# Variants of a minibinder against a sea star 3CxxC-type domain-containing protein

The target is a 3CxxC-type domain-containing protein from Asteroidea.

Target sequence: MARIIRAVMEEDFDEPVDPRDIPREFAFQTVHGRALCRGCRKCKKSWSTYLAWLTLDLRGQRIAKSWQQKCQSCQTPNQLWFPPEELERMVAVAIERMWKLQDGTYVSGRGQNQDRPAPHLQSLCERCEYGRRKCWLGRGGGQ

Starting binder sequence: SVEEELDRLYEEKADELNADKSLSKEEKIKEMRKHYRKMRKEFPSGEDNAIVLKVHQKYMPKLN

Co-folded model of the target and the binder:
Amino acid sequence: MARIIRAVMEEDFDEPVDPRDIPREFAFQTVHGRALCRGCRKCKKSWSTYLAWLTLDLRGQRIAKSWQQKCQSCQTPNQLWFPPEELERMVAVAIERMWKLQDGTYVSGRGQNQDRPAPHLQSLCERCEYGRRKCWLGRGGGQ
Amino acid sequence: SVEEELDRLYEEKADELNADKSLSKEEKIKEMRKHYRKMRKEFPSGEDNAIVLKVHQKYMPKLN
Repeated sequence: MARIIRAVMEEDFDEPVDPRDIPREFAFQTVHGRALCRGCRKCKKSWSTYLAWLTLDLRGQRIAKSWQQKCQSCQTPNQLWFPPEELERMVAVAIERMWKLQDGTYVSGRGQNQDRPAPHLQSLCERCEYGRRKCWLGRGGGQ
Repeated sequence: SVEEELDRLYEEKADELNADKSLSKEEKIKEMRKHYRKMRKEFPSGEDNAIVLKVHQKYMPKLN
């Protein structure tokens, strides 16, 4: 994880980026992407989603939280697996959001999931159930 | 004051970037982000960092 975050941060710069230069108020970014359950830990069914959530700690250069989803068949919460290419894309989204927040140019609500139907059952999503926001009611869920 | 000095430094940088016809707007934004990191290092206290952020946000919309 730290290598991916560093590589994306330095992609646009000629010099190493010190994570301590990131303002604390923008350091945690919650982003969504495609992920898989490779086999539910109870019922063994496999499934996928386009609306799985990570909270990234850009100063700590780590995943702060990987949000679980309940299996639709048995309602057992599962950790999801993110393809490496999707992780890179999600990190790039998080970092660009951080830069825009820092610049004061970030526009809330632009490019939201609600611009297209998302097959997302709120009762199966840990973020919807235990988070501060619903996943589809705005930028990364309800506020 | 720190804010007056930062305002002068950012105005100078914005004027320099806007005068450079070889740079796109996106390139000017990236250069100002580099300038922001430099200013945070030159004004490292928590209070000064808040001022750097405020002034940075004032000058970003002024890039052409």

All structures and effects on binding described here are computed estimates, and none has been tested by experiment.

(1) Mutating the binder's Tyr36 to Asn and Lys41 to Ser, both in helix 2, is predicted to boost binding. Where Tyr36 rests against target Gln102, the smaller Asn36 forms a hydrogen bond, plausibly a better match between two amides. Ser41 gives up only a glancing contact with target Asp21. Elsewhere, binder Lys30 gains a salt bridge to target Asp14, Lys34 switches from Asp14 to Glu15, and Arg40 meets target Pro23, while binder Arg33 loses its bridge to Glu96 and its packing against Asp103. This variant becomes the current lead.

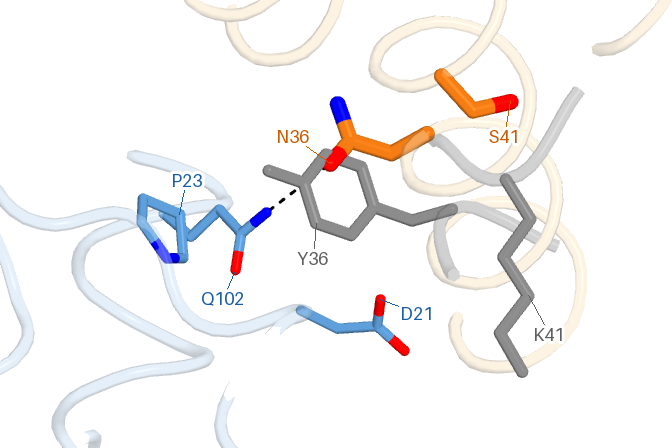
Tyr36 to Asn and Lys41 to Ser near target Asp21, Pro23 and Gln102, with old side chains gray, new ones orange and target residues blue. Dashes in these pictures mark polar contacts in a single prediction; the description keeps to bonds found in a majority of the models.

(2) With Glu11 to Lys, Lys30 to Arg and Asn36 to Tyr, the design is expected to be a weaker binder than the current lead. Position 11, in helix 1, has no lasting target contact either way. Arg30 keeps the positive charge but loses the salt bridge to target Asp14, and Tyr36 trades the hydrogen bond to target Gln102 for packing. Either loss could be responsible.

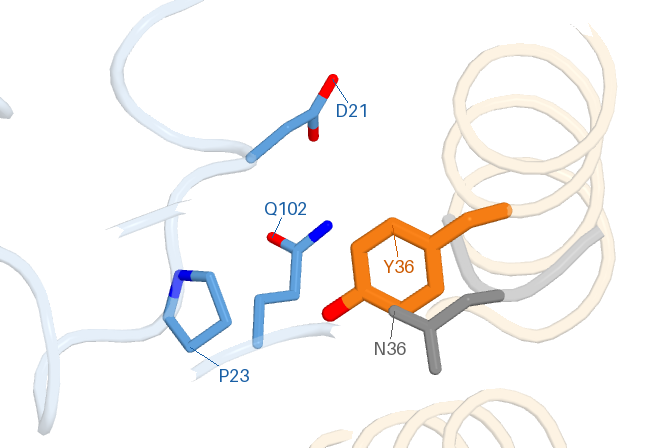
Asn36 to Tyr, with target Asp21, Pro23 and Gln102.

(3) Arg40 to Met and Gln57 to Ala are strongly disfavored by the calculation, which finds no reliable binding arrangement. In the current lead, Gln57 of helix 3 hydrogen-bonds to the backbone of target Leu101 and Gln102, and Arg40 lies against target Pro23. Alanine's side chain cannot make those bonds, and methionine removes a positive charge facing an acidic region.

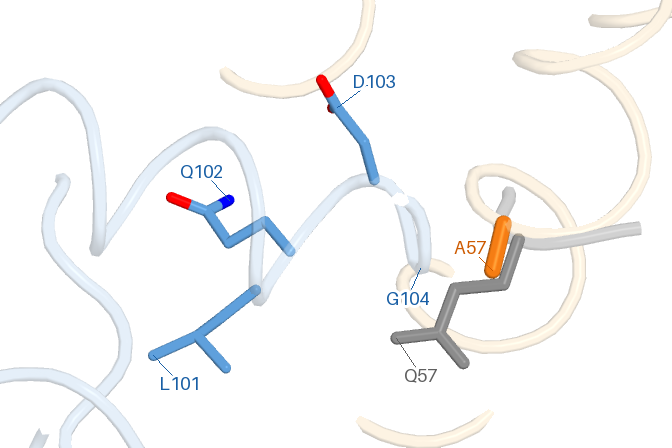
Gln57 to Ala beside target Leu101 through Gly104.

(4) Three conservative mutations, Lys34 to Arg, Arg37 to Lys and Gln57 to Asn, are predicted to diminish binding sharply. The binder's placement becomes uncertain, although both residues that pair with target Glu15 stay positive. Geometry may therefore matter: asparagine, one methylene shorter than glutamine, might not reach the target backbone.

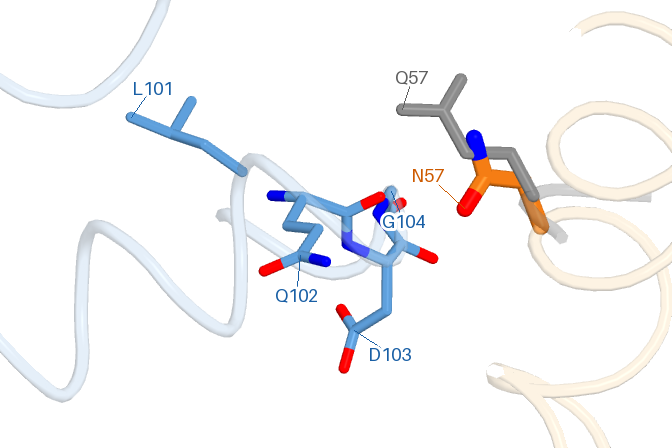
Gln57 to Asn beside target Leu101 through Gly104.

(5) The variant carrying Tyr10 to Phe and Arg40 to Trp is far inferior by the score, and yields no dependable complex. Tyr10 has no steady target contact in the current lead, so suspicion falls on the rigid indole replacing a flexible arginine beside target Pro23. An effect of Phe10 on the binder's fold cannot be excluded.

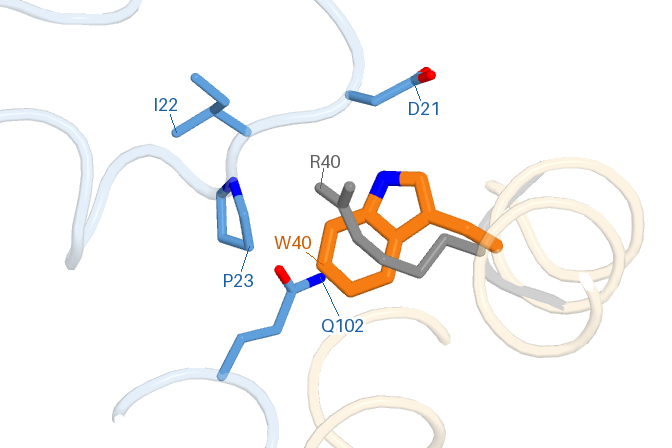
Arg40 to Trp, with target Asp21, Ile22, Pro23 and Gln102.

(6) Arg37 to Ile, Ser41 to Lys and Val52 to Ile are predicted to boost binding greatly. Ile37 gives up the salt bridge to target Glu15 but still lies against target Asp21, with which the restored Lys41 now forms a salt bridge. Lys41 only grazes Asp21 in the starting design, so removing the positive Arg37 one helical turn away may free the lysine to engage. Ile52, like the valine, makes no steady target contact. No single mutation can be credited, and all three pass into the current lead.

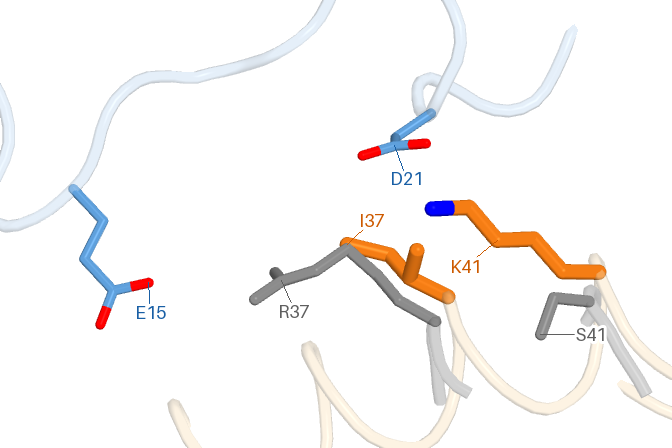
Arg37 to Ile and Ser41 to Lys, with target Glu15 and Asp21.

(7) Ile29 to Leu, Arg33 to Ile and Leu53 to Val give what is expected to be a much weaker binder, docked in a different way. Leu29 meets target Trp99 and Gln102, and Ile33 meets Phe13, Val17 and Trp99, but the salt bridge from Arg33 to target Asp103 disappears. Val53 leaves target Phe26 and Gln102 and merely brushes Arg20. The new nonpolar contacts apparently fail to compensate.

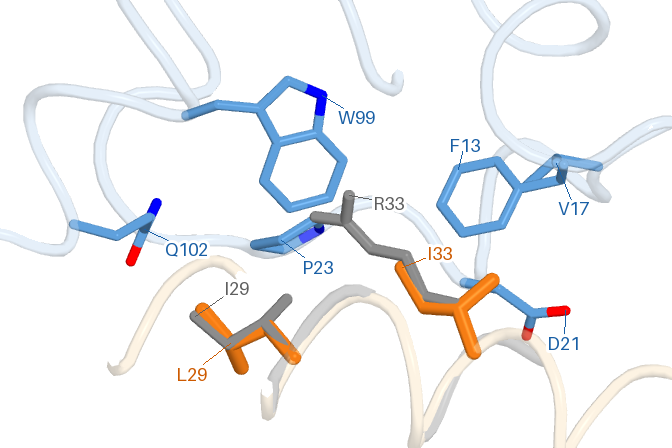
Arg33 to Ile and Ile29 to Leu near target Phe13, Val17, Trp99 and Gln102, with the old binder superimposed on the new pose.

(8) Asn36 to Thr, Arg40 to Asp and Leu53 to Tyr are heavily disfavored by the calculation, leaving the docking unresolved. In the current lead, Arg40 hydrogen-bonds to the backbone of target Asp21, which an aspartate could instead repel. Threonine may miss the hydrogen bond to target Gln102, and tyrosine may crowd target Phe26.

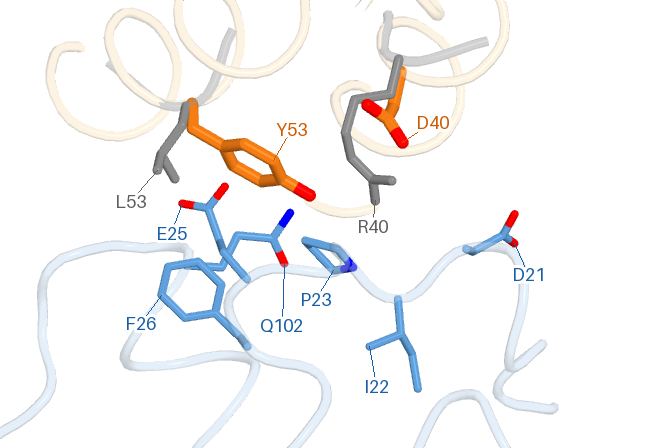
Arg40 to Asp and Leu53 to Tyr, overlaid on the earlier pose near target Asp21, Pro23, Phe26 and Gln102.

(9) Pairing Arg33 to Thr with Arg40 to Tyr makes the design far inferior by the score. No trustworthy complex emerges, so only the old contacts offer clues. Threonine lacks the length and charge with which Arg33 engages target Trp99 and Asp103, and tyrosine may not reproduce the bond to the target's Asp21 backbone.

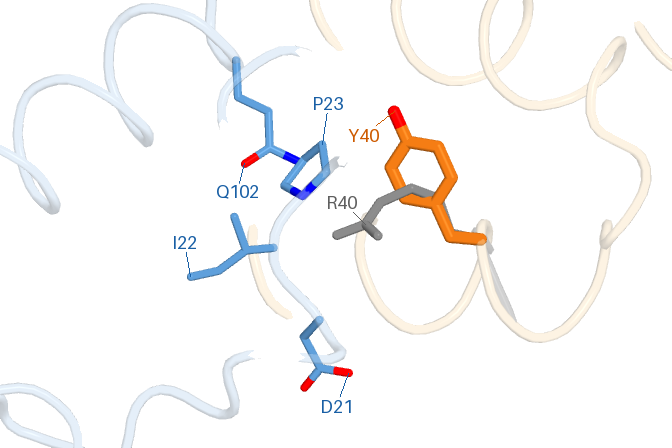
Arg40 to Tyr, overlaid on the earlier pose near target Asp21 through Pro23.

(10) Arg33 to Glu with Lys41 to Phe is predicted to diminish binding severely, and the binder has no well-defined position. The mutations remove the positive partners of target Asp103 and Asp21, respectively. Glu33 would also set like charges against each other.

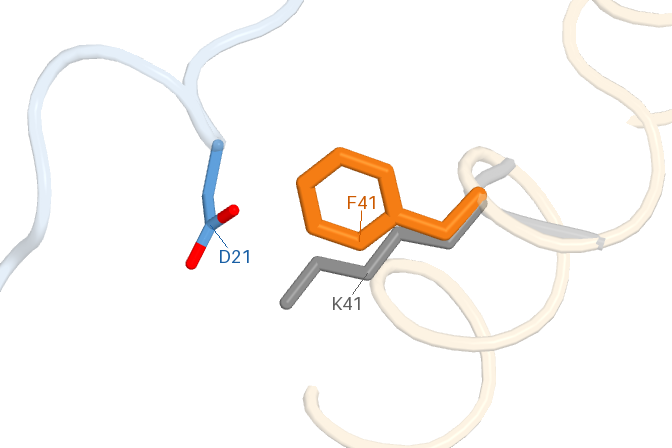
Lys41 to Phe, overlaid on the earlier pose beside target Asp21.

(11) After mutation of Arg33 to Met and Arg40 to Pro, the design is expected to be a far weaker binder and cannot be reliably placed. Methionine might still cover target Trp99 but cannot form a salt bridge to Asp103. Proline offers no hydrogen-bond donor to target Asp21 and may distort helix 2.

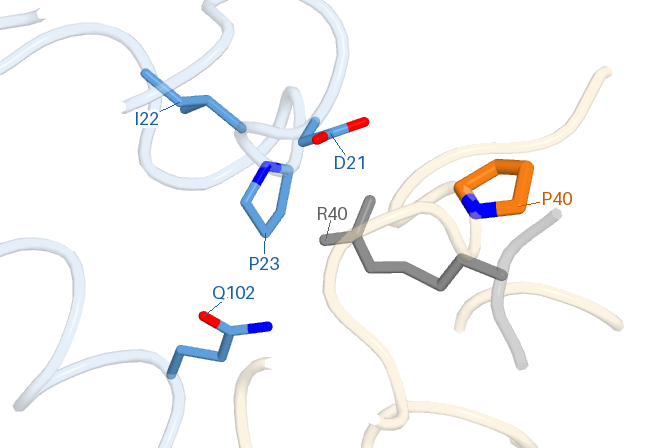
Arg40 to Pro, overlaid on the earlier pose near target Asp21 through Pro23.

(12) Lys34 to Glu and Met60 to Arg are strongly disfavored by the calculation, with no convincing complex. The charge reversal at position 34 probably turns attraction to target Glu15 into repulsion. Met60 rests against target Asp103, where arginine might seem a natural partner, but any benefit is invisible in this pairing.

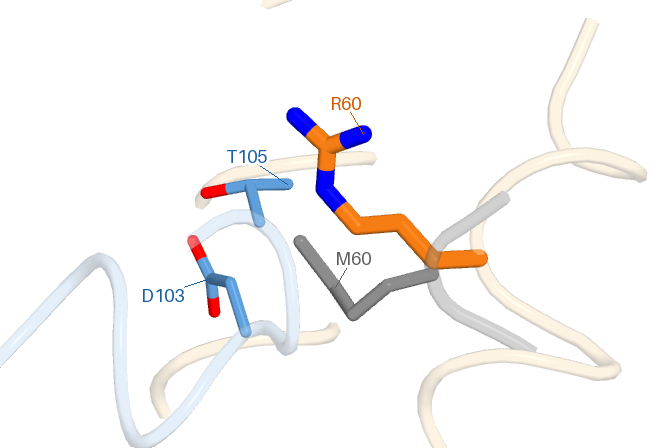
Met60 to Arg, with target Asp103 and Thr105.

(13) The combination of Ile37 to Tyr, Arg40 to Val and Pro61 to Lys is far inferior by the score. Tyr37 adds contacts with target Phe13 and Val17 and a hydrogen bond to the Asp18 backbone, whereas Val40 loses target Pro23 and only skims Asp21. Position 61 remains without a steady contact. Binder Arg33 gains a bridge to target Glu96, Lys34 shifts from Glu15 to Phe13 and Asp14, and Asn36 loses its bond to Gln102. The losses seem to outweigh the gains.

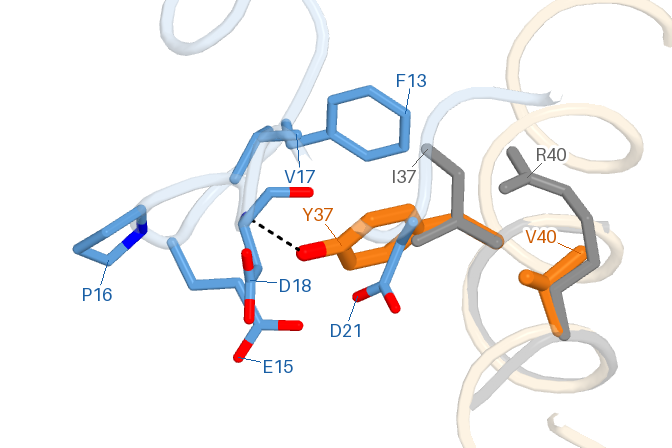
Ile37 to Tyr and Arg40 to Val near target Phe13, Val17, Asp18 and Asp21, with the old binder superimposed on the new pose.

(14) Arg33 to Gly, Leu53 to Lys and Gln57 to Leu are predicted to diminish binding greatly, and no clear docking results. Glycine strips away the side chain covering target Trp99, lysine brings a charge to the nonpolar contact with target Phe26, and leucine lacks the amide that holds the target backbone.

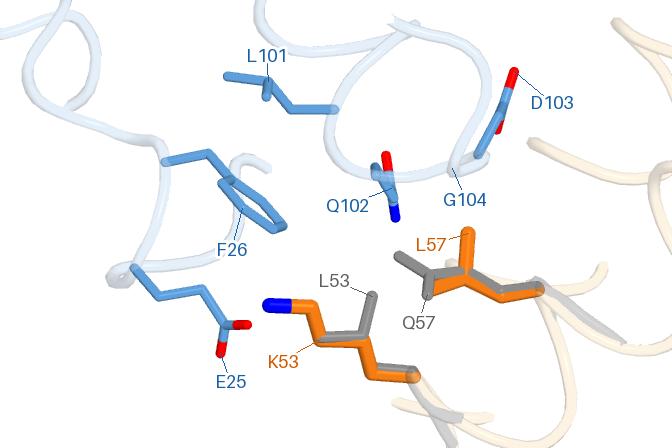
Gln57 to Leu and Leu53 to Lys, overlaid on the earlier pose near target Phe26 and Leu101 through Gly104.

(15) With Arg33 to Pro and Ile37 to Trp, a much weaker binder is expected, its orientation uncertain. Proline removes the salt bridge to target Asp103 and probably disrupts helix 2. Tryptophan may be too bulky beside target Asp21, though the proline could mask its effect.

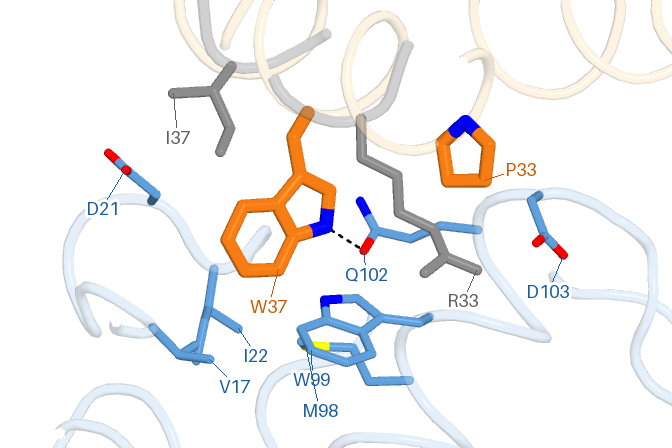
Arg33 to Pro and Ile37 to Trp, with target Val17, Asp21, Trp99 and Asp103.

(16) Ile29 to Asn, Lys30 to Phe and Leu53 to Arg are heavily disfavored by the calculation, giving no credible binding mode. Ile29 has only marginal contact with target Asp103. The likelier costs are the removal of Lys30's bridge to target Asp14 and a long, charged side chain beside target Phe26.

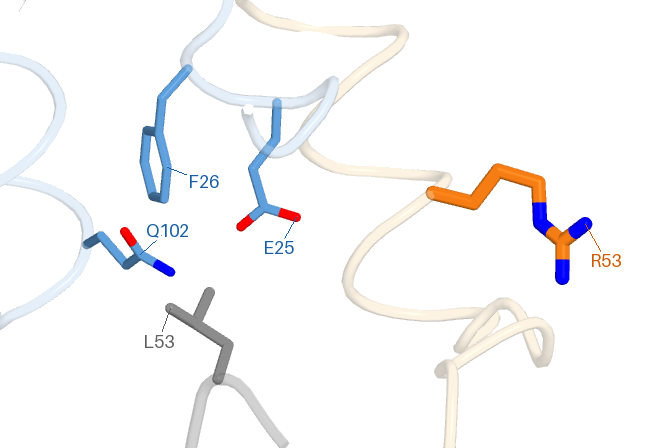
Leu53 to Arg, overlaid on the earlier pose near target Glu25, Phe26 and Gln102.

(17) Gln57 to Ser and Met60 to Asp, both in helix 3, leave the design far inferior by the score and without a settled placement. Serine is probably too short to reach the backbone of target Leu101 and Gln102, while Asp60 would face the like-charged target Asp103.

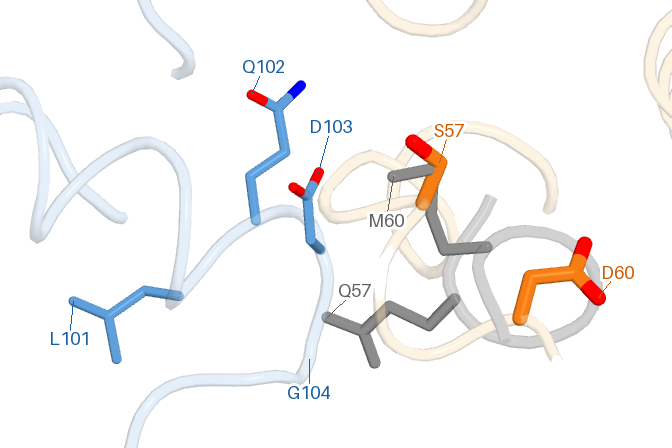
Gln57 to Ser and Met60 to Asp, overlaid on the earlier pose beside target Leu101 through Gly104.

(18) Mutating Arg33 to Lys and Arg40 to Tyr is predicted to diminish binding sharply, again with no dependable complex. Unlike trial 9, this keeps a positive charge available to target Asp103. Either lysine cannot stand in for arginine's broad guanidinium group, or Tyr40 is damaging enough alone, or both.

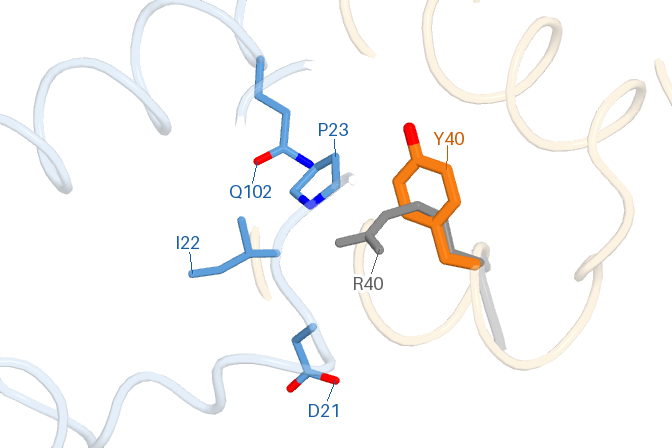
Arg40 to Tyr, overlaid on the earlier pose near target Asp21, Pro23 and Gln102.

(19) Arg40 to Ala with Leu53 to Ile is expected to make a far weaker binder, whose position is left in doubt. Alanine cannot supply arginine's hydrogen bond to target Asp21. Isoleucine stays nonpolar but branches closer to the backbone, and may fit differently against target Phe26 and Gln102.

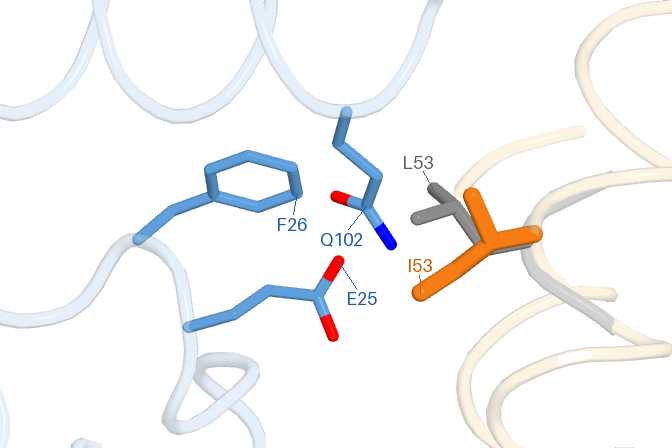
Leu53 to Ile, overlaid on the earlier pose near target Glu25, Phe26 and Gln102.

The best design overall is that of trial 6, which has a confidently modeled interface and is expected to be a much stronger binder than the start. Its net mutations are Tyr36 to Asn, Arg37 to Ile and Val52 to Ile, position 41 having returned to lysine.

Final binder sequence: SVEEELDRLYEEKADELNADKSLSKEEKIKEMRKHNIKMRKEFPSGEDNAIILKVHQKYMPKLN

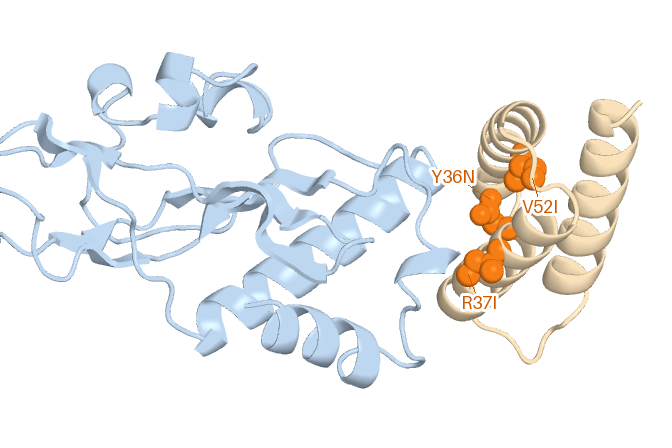
The final complex, with the target pale blue, the binder pale orange and side chains that differ from the start as orange spheres.

The predictions favor a binder whose helix 2 presents positive charges to the target's acidic residues: Lys30 to Asp14, Lys34 to Glu15, Lys41 to Asp21, and Arg33 to Asp103, with this arginine also lying against Trp99. They further favor Arg40 reaching the target's Asp21 backbone and Pro23, a small amide at position 36 for target Gln102, and isoleucine at 37 in company with Lys41. On helix 3, the preferred set is a nonpolar Leu53 against target Phe26 and Gln102, Gln57 bonding to the backbone of Leu101 and Gln102, and Met60 and the unvaried His56 engaging Asp103.

The calculation argues against acidic residues facing the target's carboxylates, prolines within helix 2, and trading polar contacts for extra nonpolar surface. Every variant that replaces the binder's Arg33, Arg40, Leu53 or Gln57, even conservatively, is predicted to bind far more weakly. Those mutations always come with others, so their individual costs remain unknown, but the predictions favor keeping all four residues.